Side-chain substitutions in a minibinder against a glutaredoxin domain-containing protein

The target is a glutaredoxin domain-containing protein from Alcaligenaceae, possibly a single domain of it: MHIALYTTAACDECAKTKAALVARGIRFTERSVAEHQRALVAKGFDGPPVIAFSVESELVTWQGYRQDLIDLLADLIEYGLLPRHGFRDLCDARDAVLTRFQAMQHIRGHQLDADEFFADHGKHPLYRGAVLLDWLGY

The starting binder is a 77-residue miniprotein: GIRGEINDDVEFEAFIKDEDDDTVVLEVEFRTKSGERYFATYIQDKDGNVYIESIDSPSIEEYAEIARDLLEIALQR

This is the structural model for those sequences.
């Protein structure tokens, strides 16, 4: 898995984000925001830092120093994503990591409205399995 | 295919259409919530750099730039 971190000079949140990634042993490639500014603005990101990576053919991105998401990323790197086909072990599923797209797929598979989930829990790039399972009523 | 989100309204999916020792050709579909679809063609060179070959509408030009950056990340080894 290849992780990109977009930064600028003199950026306190970039330094916090680098430190958090290093503390978790997460390798990354640093990219300059200046060379990618149009793309980041068009995506709706206000500024650095920006993290981007691909997992199981899904691109995941977020902006800002997000220790909560970096912790989920560390677990995702070590254990992988929640398997796409059901919940064979609820204890394992509760500790697993999901992308927003995976969460939507599970919600739609239960014939429920994903916008209600996002209203209750926010629209995040990653979720802990417990959040989704509790919302679904497991 | 490789999928991603541009913003709340626009997502994309990339498909490898052709591949040889030196290049990969990708066809990328952009989809809006209203059901509009747009297409672009990308080329990855042997160094892993991704370039926009063509887009079918100027309305997606900035979305195509975002997708280019993200696809470089997804296609690295």
């Amino acid at each position: 898995m290849h992780i990109a971190l977009y930064t600028t000079a003199a950026c306190d949140e970039c330094a916090k984000t680098k430190a958090a990634l290093v503390a978790r042993g997460i390798r990354f490639t640093e990219r300059s925001v200046a060379e990618h500014q149009r793309a980041l603005v068009a995506k709706g990101f206000d500024g650095p830092p920006v993290i981007a990576f691909s997992v199981e053919s899904e691109l995941v991105t977020w902006q800002g120093y997000r220790q909560d998401l970096i912790d989920l990323l560390a677990d995702l790197i070590e254990y992988g994503l929640l398997p796409r086909h059901g919940f064979r072990d609820l204890c394992d599923a509760r500790d697993a990591v999901l992308t927003r797209f995976q969460a939507m797929q599970h919600i739609r598979g239960h014939q429920l409205d994903a916008d209600e989930f996002f209203a209750d829990h926010g629209k995040h790039p990653l979720y802990r399995g417990a959040v989704l399972l509790d919302w679904l009523g497991y | 295919g490789i999928r991603g989100e541009i913003n709340d309204d626009v997502e994309f999916e990339a498909f490898i259409k052709d591949e040889d020792d030196d290049t990969v050709v990708l066809e990328v579909e952009f989809r809006t919530k209203s059901g509009e679809r747009y297409f672009a063609t990308y080329i990855q060179d042997k160094d892993g750099n991704v370039y926009i070959e063509s887009i079918d509408s100027p309305s997606i030009e900035e979305y195509a730039e975002i997708a280019r950056d993200l696809l470089e990340i997804a296609l690295q080894r």

The site combines target strands, which present A4, Y6, A52, F53 and L59, with a helical stretch from H36 to K43. The binder's first strand pairs with the target backbone at S57 and L59, while its helix lies across both parts of the site. Charged target residues, including R31, R38, E58, R100 and K123, offer polar partners.

Each mutant is made from the best design so far, called the template, and compared with it. All structures and outcomes here come from computation, not from an assay.

The binder substitution L70Q is likely a large setback for predicted binding. In the template, L70 projects from the helix onto target L59; the mutant cannot be placed reliably. A polar amide is presumably a poor partner for that hydrocarbon side chain.

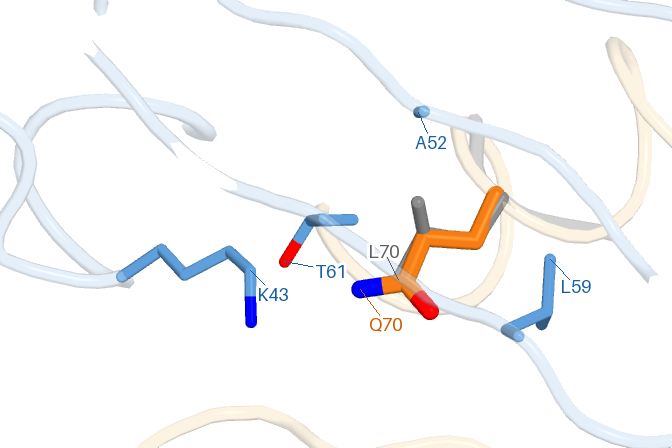
L70Q overlaid on the template's pose, with the old side chain gray, the new one orange, and target K43, A52, L59 and T61 blue. Here and below, any dashes link polar atoms that lie close in one sampled model; the discussion ignores those that don't recur across predictions.

Next comes D8K, for which modelled binding worsens sharply. Binder D8, in a loop, forms a salt bridge with target K123. The mutant has no dependable bound structure, but replacing an attraction with a pairing of like charges is a plausible cause.

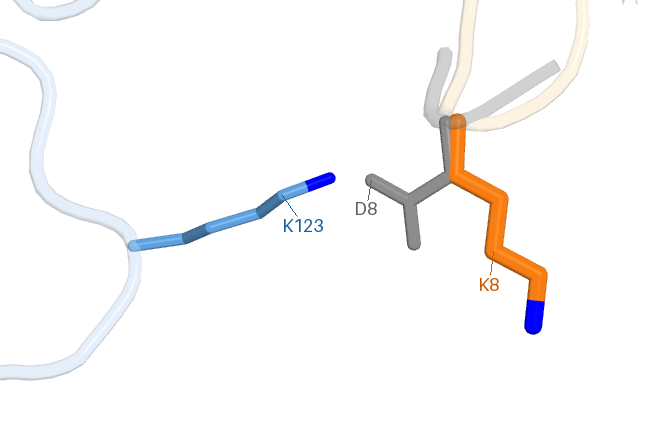
D8K beside target K123.

Against the template, L70V ranks far lower for predicted binding. Valine is hydrophobic, like the leucine that meets target L59, yet the binder's position becomes uncertain. Its shorter reach and its branching close to the helical backbone may both count against it.

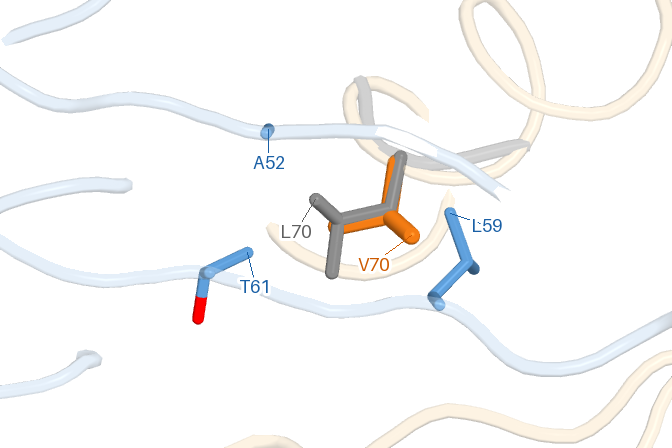
L70V overlaid on the template's pose, near target A52, L59 and T61.

For G4Q, computed affinity is steeply down. Binder G4 lies in the first strand and only grazes target L59. No reliable complex emerges with glutamine, which suggests that the strand has little room for a large side chain here.

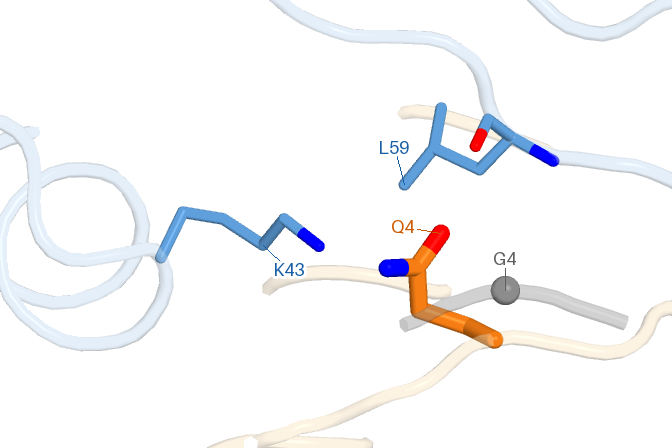
G4Q with target K43 and L59.

It seems that D69M, placed in the template, favors predicted binding. The aspartate, on the binder helix, hydrogen-bonds to target H36 and makes a backbone hydrogen bond with R31. Methionine gives up those bonds and rests against target Y6, H36, A39 and L40. This largely nonpolar patch apparently rewards a flexible hydrophobic chain more than a carboxylate. The mutant becomes the template.

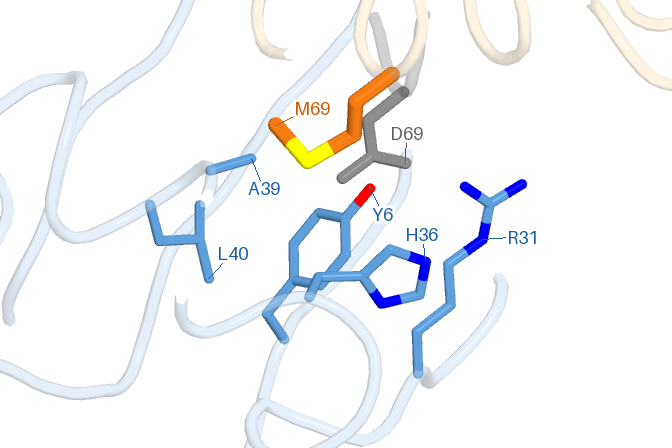
D69M among target Y6, R31, H36, A39 and L40.

G1Q/R3Y/I73L is expected to be a major setback. In the template, G1 brushes target S57, R3 pairs with the backbone of S57 and L59 and leans on F101, and I73 sits against target A4, Y6, A52 and F53. The mutant has no trustworthy placement, and with strand and helix changed together, no single substitution can be blamed.

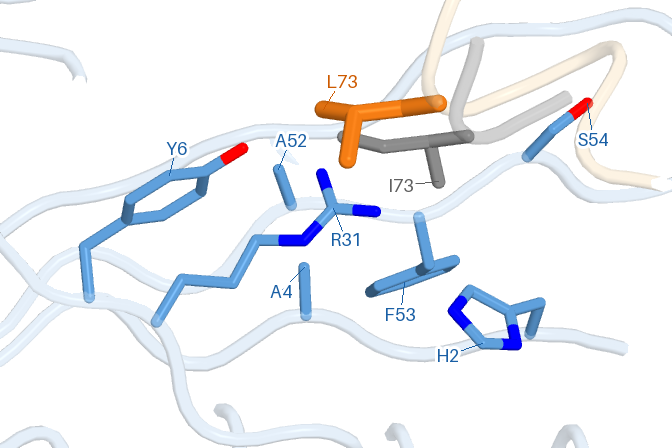
I73L near target A4, Y6, A52 and F53.

With L70G, the predicted consequence is that binding worsens, though less than with glutamine or valine. Glycine leaves only a trace of the contact with target L59. Elsewhere, binder E65 gains contact with target R38 and A39, and binder Q76 hydrogen-bonds to target R31, which may partly offset the missing side chain.

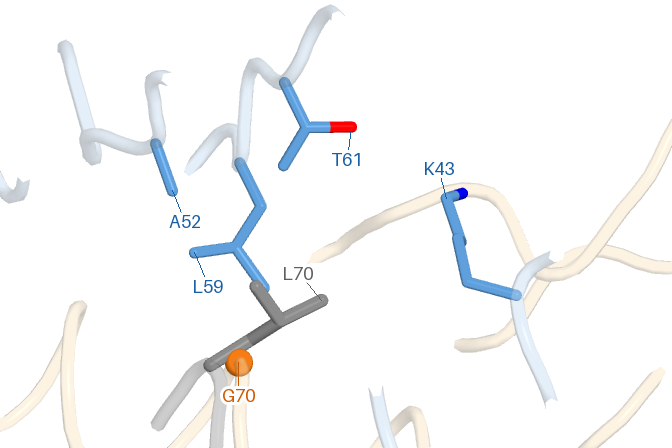
L70G with target K43, A52, L59 and T61.

Compared with the template, R3K ranks lower for modelled binding. Lysine keeps the positive charge, the backbone hydrogen bonds to target S57 and L59, and the contact with F101. The contacts do not explain the loss.

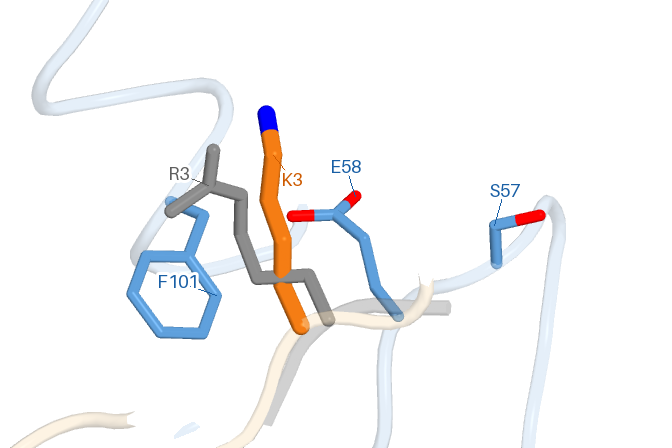
R3K beside target S57, E58 and F101.

For E5I, predicted affinity falls a long way. Binder E5 makes a salt bridge with target R100 and a backbone hydrogen bond with K43; isoleucine trades these for contact with F101. Although binder D8 picks up R100, binder I2 and F12 leave target L59, and M69 leaves target H36. The glutamate may therefore help position much of the interface.

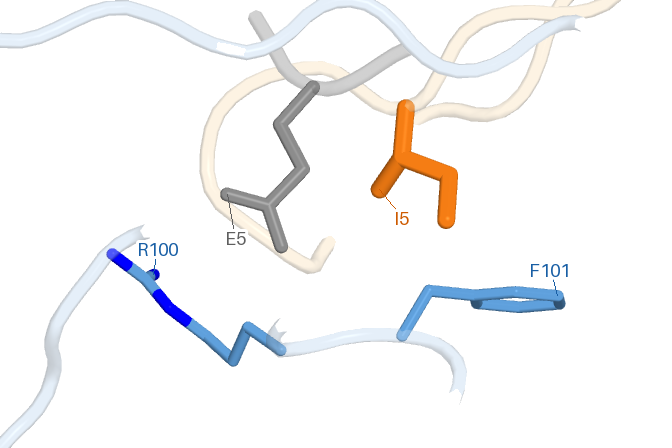
E5I with target R100 and F101.

L70D appears strongly unfavorable to computed binding. Leucine's contact with target L59 gives way to a complex too uncertain to interpret. Burying a carboxylate against a nonpolar surface means stripping away its water, which is probably costly here.

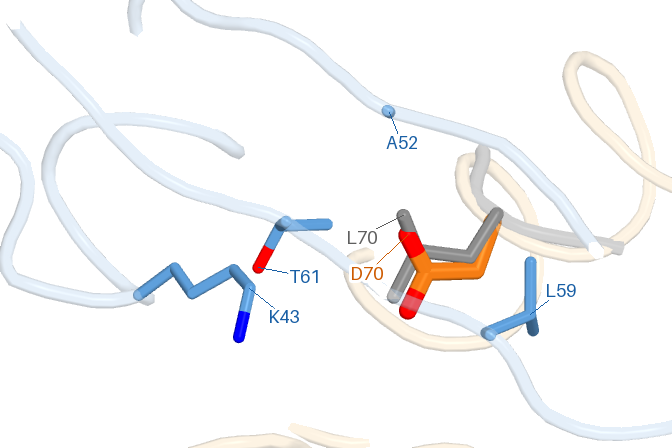
L70D overlaid on the template's pose, near target K43, A52, L59 and T61.

E62D is likely an improvement in predicted binding. On the binder helix, E62 only skims target A42, whereas the shorter aspartate settles against it and forms a salt bridge with target R38. Binder E65 also meets target A39, and binder Q76 hydrogen-bonds to target R31. The same charge seems better placed on a shorter side chain. E62D joins D69M in the template.

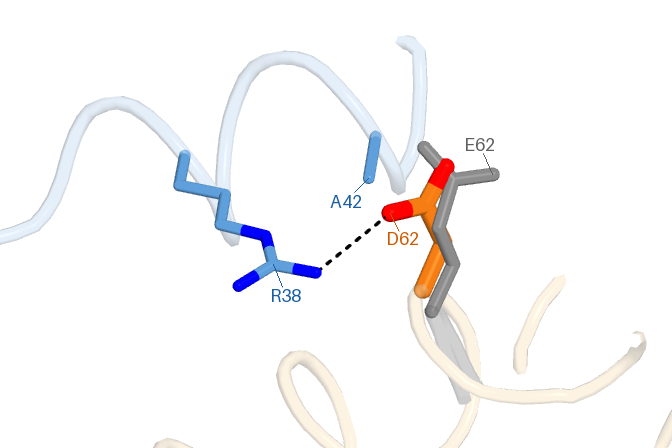
E62D with target R38 and A42.

In the case of I2K, modelled binding worsens greatly. Binder I2, in the first strand, lies against target L59, while lysine meets S57 instead. The hydrogen bonds from binder I6 to target K43 and from binder Q76 to target R31 also disappear. Removing hydrophobic cover from L59 may unsettle the binder more widely.

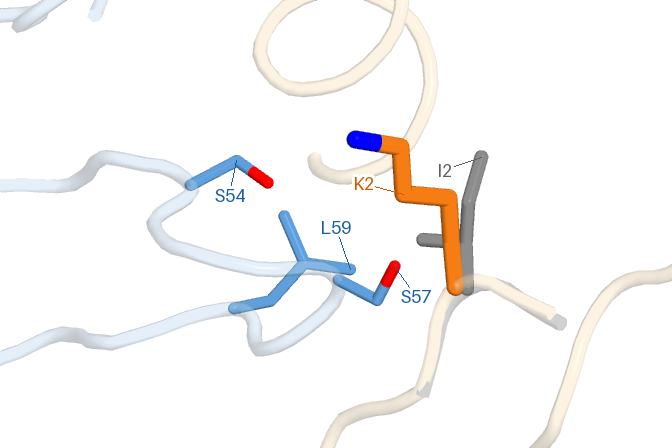
I2K near target S54, S57 and L59.

Set against the template, I6G/E61N/I73S ranks far lower for predicted binding. Binder position 6 keeps its backbone hydrogen bond with target K43, and position 61 stays at the fringe of target R38. Serine at 73 retains target Y6 but loses A4, A52 and F53. That lost nonpolar packing is the most visible explanation, although the mutant does not isolate it. A new hydrogen bond from binder R68 to target H36 brings no rescue.

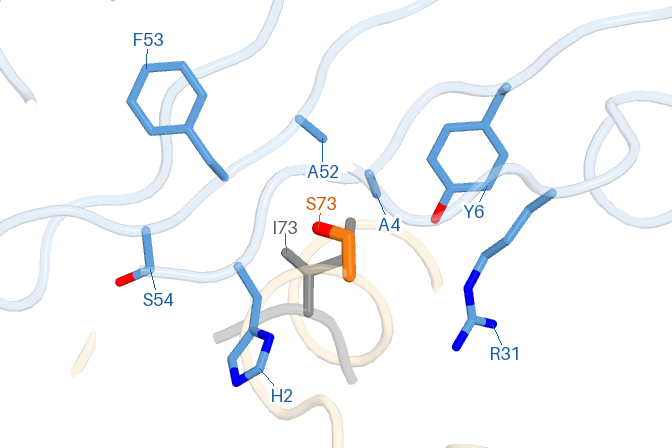
I73S near target A4, Y6, A52 and F53.

With L70M, computed affinity is sharply down. Methionine preserves the contact with target L59 and adds K43, so the contacts alone do not account for the result. Since glutamine, valine, glycine and aspartate also lose, the position seems to prefer leucine's particular shape.

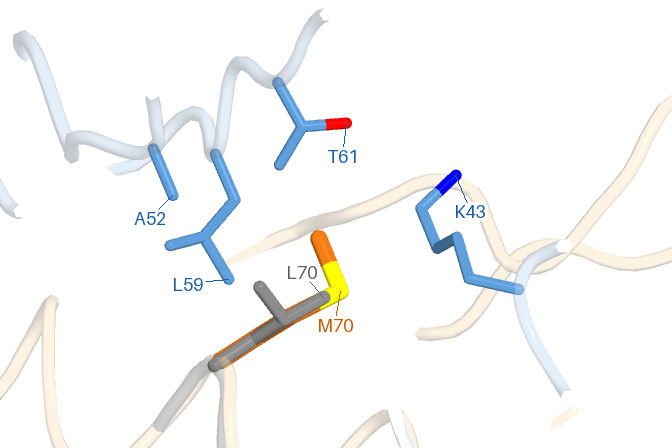
L70M with target K43, A52, L59 and T61.

It seems that I6L is highly unfavorable to predicted binding. The backbone hydrogen bond from this strand position to target K43 fades to a glancing contact, while binder D62 and E65 lose their packing against target A42 and A39, respectively. Leucine lacks the beta branching that suits isoleucine to a strand, and may alter how the binder sits.

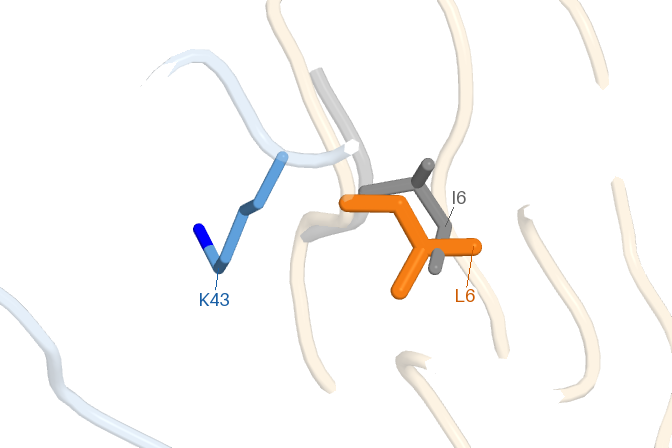
I6L beside target K43.

R3S is expected to be a severe setback. In the current template, R3 lies along target E58 and F101 and forms a salt bridge with E58. Serine keeps only the backbone pairing with target S57 and L59. Together with the milder loss for lysine, this suggests that a long cationic chain helps and that arginine's guanidinium adds something further.

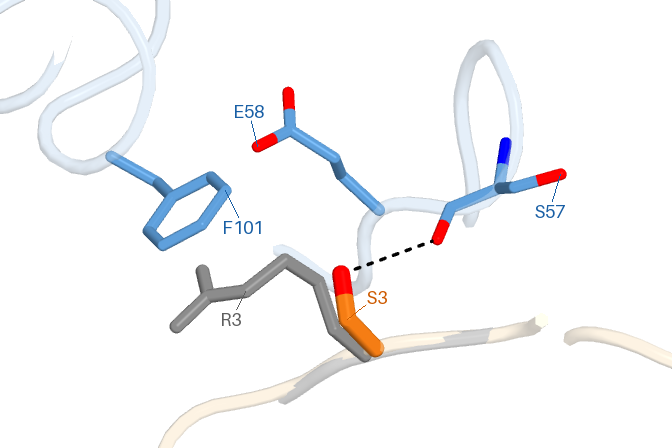
R3S beside target S57, E58 and F101.

For I6M, the modelled consequence is much weaker binding. Methionine, like leucine, replaces the backbone hydrogen bond to target K43 with a marginal contact, and binder Q76 loses its bond to target R31. Hydrophobicity alone appears insufficient at this strand position.

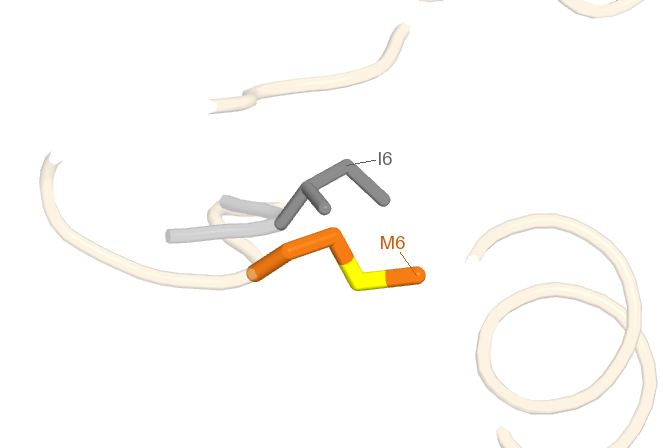
I6M, with no target residue close enough to be drawn.

Relative to the template, I6V/R68K/I73V ranks higher for predicted binding. Binder V73 keeps target A4, A52 and F53 but releases Y6, and neither residue at 68 contacts the target steadily. Binder L70 gains target K43, and binder K33 is no longer near the like charge of target K123, although binder E65 loses target A39. V6 preserves beta branching yet gives up the backbone bond to K43, so that bond alone probably does not explain the I6L and I6M results. No substitution can be credited separately, and all three enter the template.

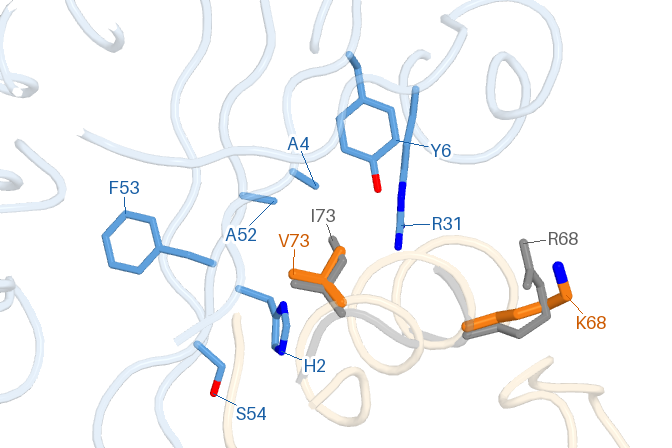
I73V and R68K, with target residues including A4, Y6, A52 and F53.

For M69F, predicted affinity drops steeply. Phenylalanine meets the same target residues as methionine: Y6, H36, A39 and L40. Along the binder helix, however, E61 loses a salt bridge with target R38, D62 leaves target A42, and I66 leaves target A39. Binder K33 again approaches target K123. Although V73 gains target L59, the rigid ring seems to displace the helix from a better position.

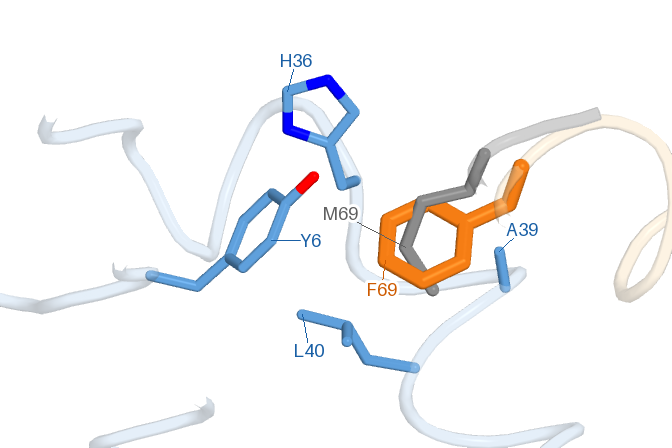
M69F among target Y6, H36, A39 and L40.

The best design carries I6V/E62D/R68K/D69M/I73V. It ranks far above the start for predicted binding, and its interface is modelled with confidence. Its sequence is: GIRGEVNDDVEFEAFIKDEDDDTVVLEVEFRTKSGERYFATYIQDKDGNVYIESIDSPSIEDYAEIAKMLLEVALQR

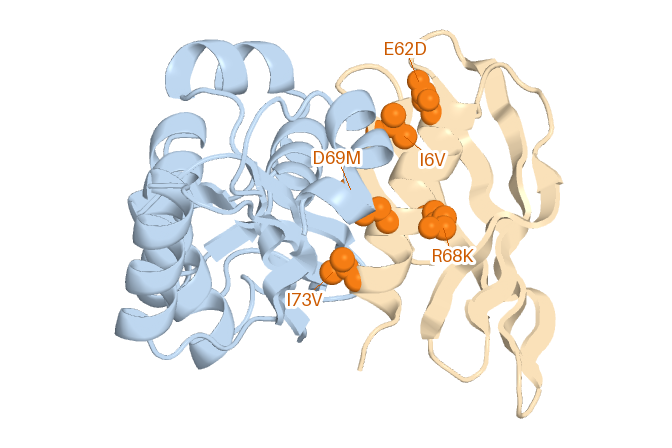
The final complex, with the target pale blue, the binder pale orange, and side chains that differ from the start as orange spheres.

The predictions favor a binder that pairs a strand with target S57 and L59 and surrounds L59 with nonpolar residues, here I2, F12, L70 and A74. Along that strand they favor arginine at 3 for target E58 and F101, glycine over glutamine at 4, glutamate at 5 for target R100, and probably a beta-branched residue at 6. Aspartate at 8 complements target K123.

On the binder helix, they favor aspartate at 62 near target R38, flexible methionine at 69 against target Y6, H36, A39 and L40, and leucine specifically at 70. Binder I66, never varied, covers target A39, A42 and K43, while valine or isoleucine at 73 fits against target A4, A52 and F53. The changes to avoid, by these predictions, are polar side chains at 2 or 70, an aromatic ring at 69, and removal or reversal of the charges at 3, 5 and 8. Even conservative substitutions deserve caution, since several keep their local contacts and still weaken modelled binding.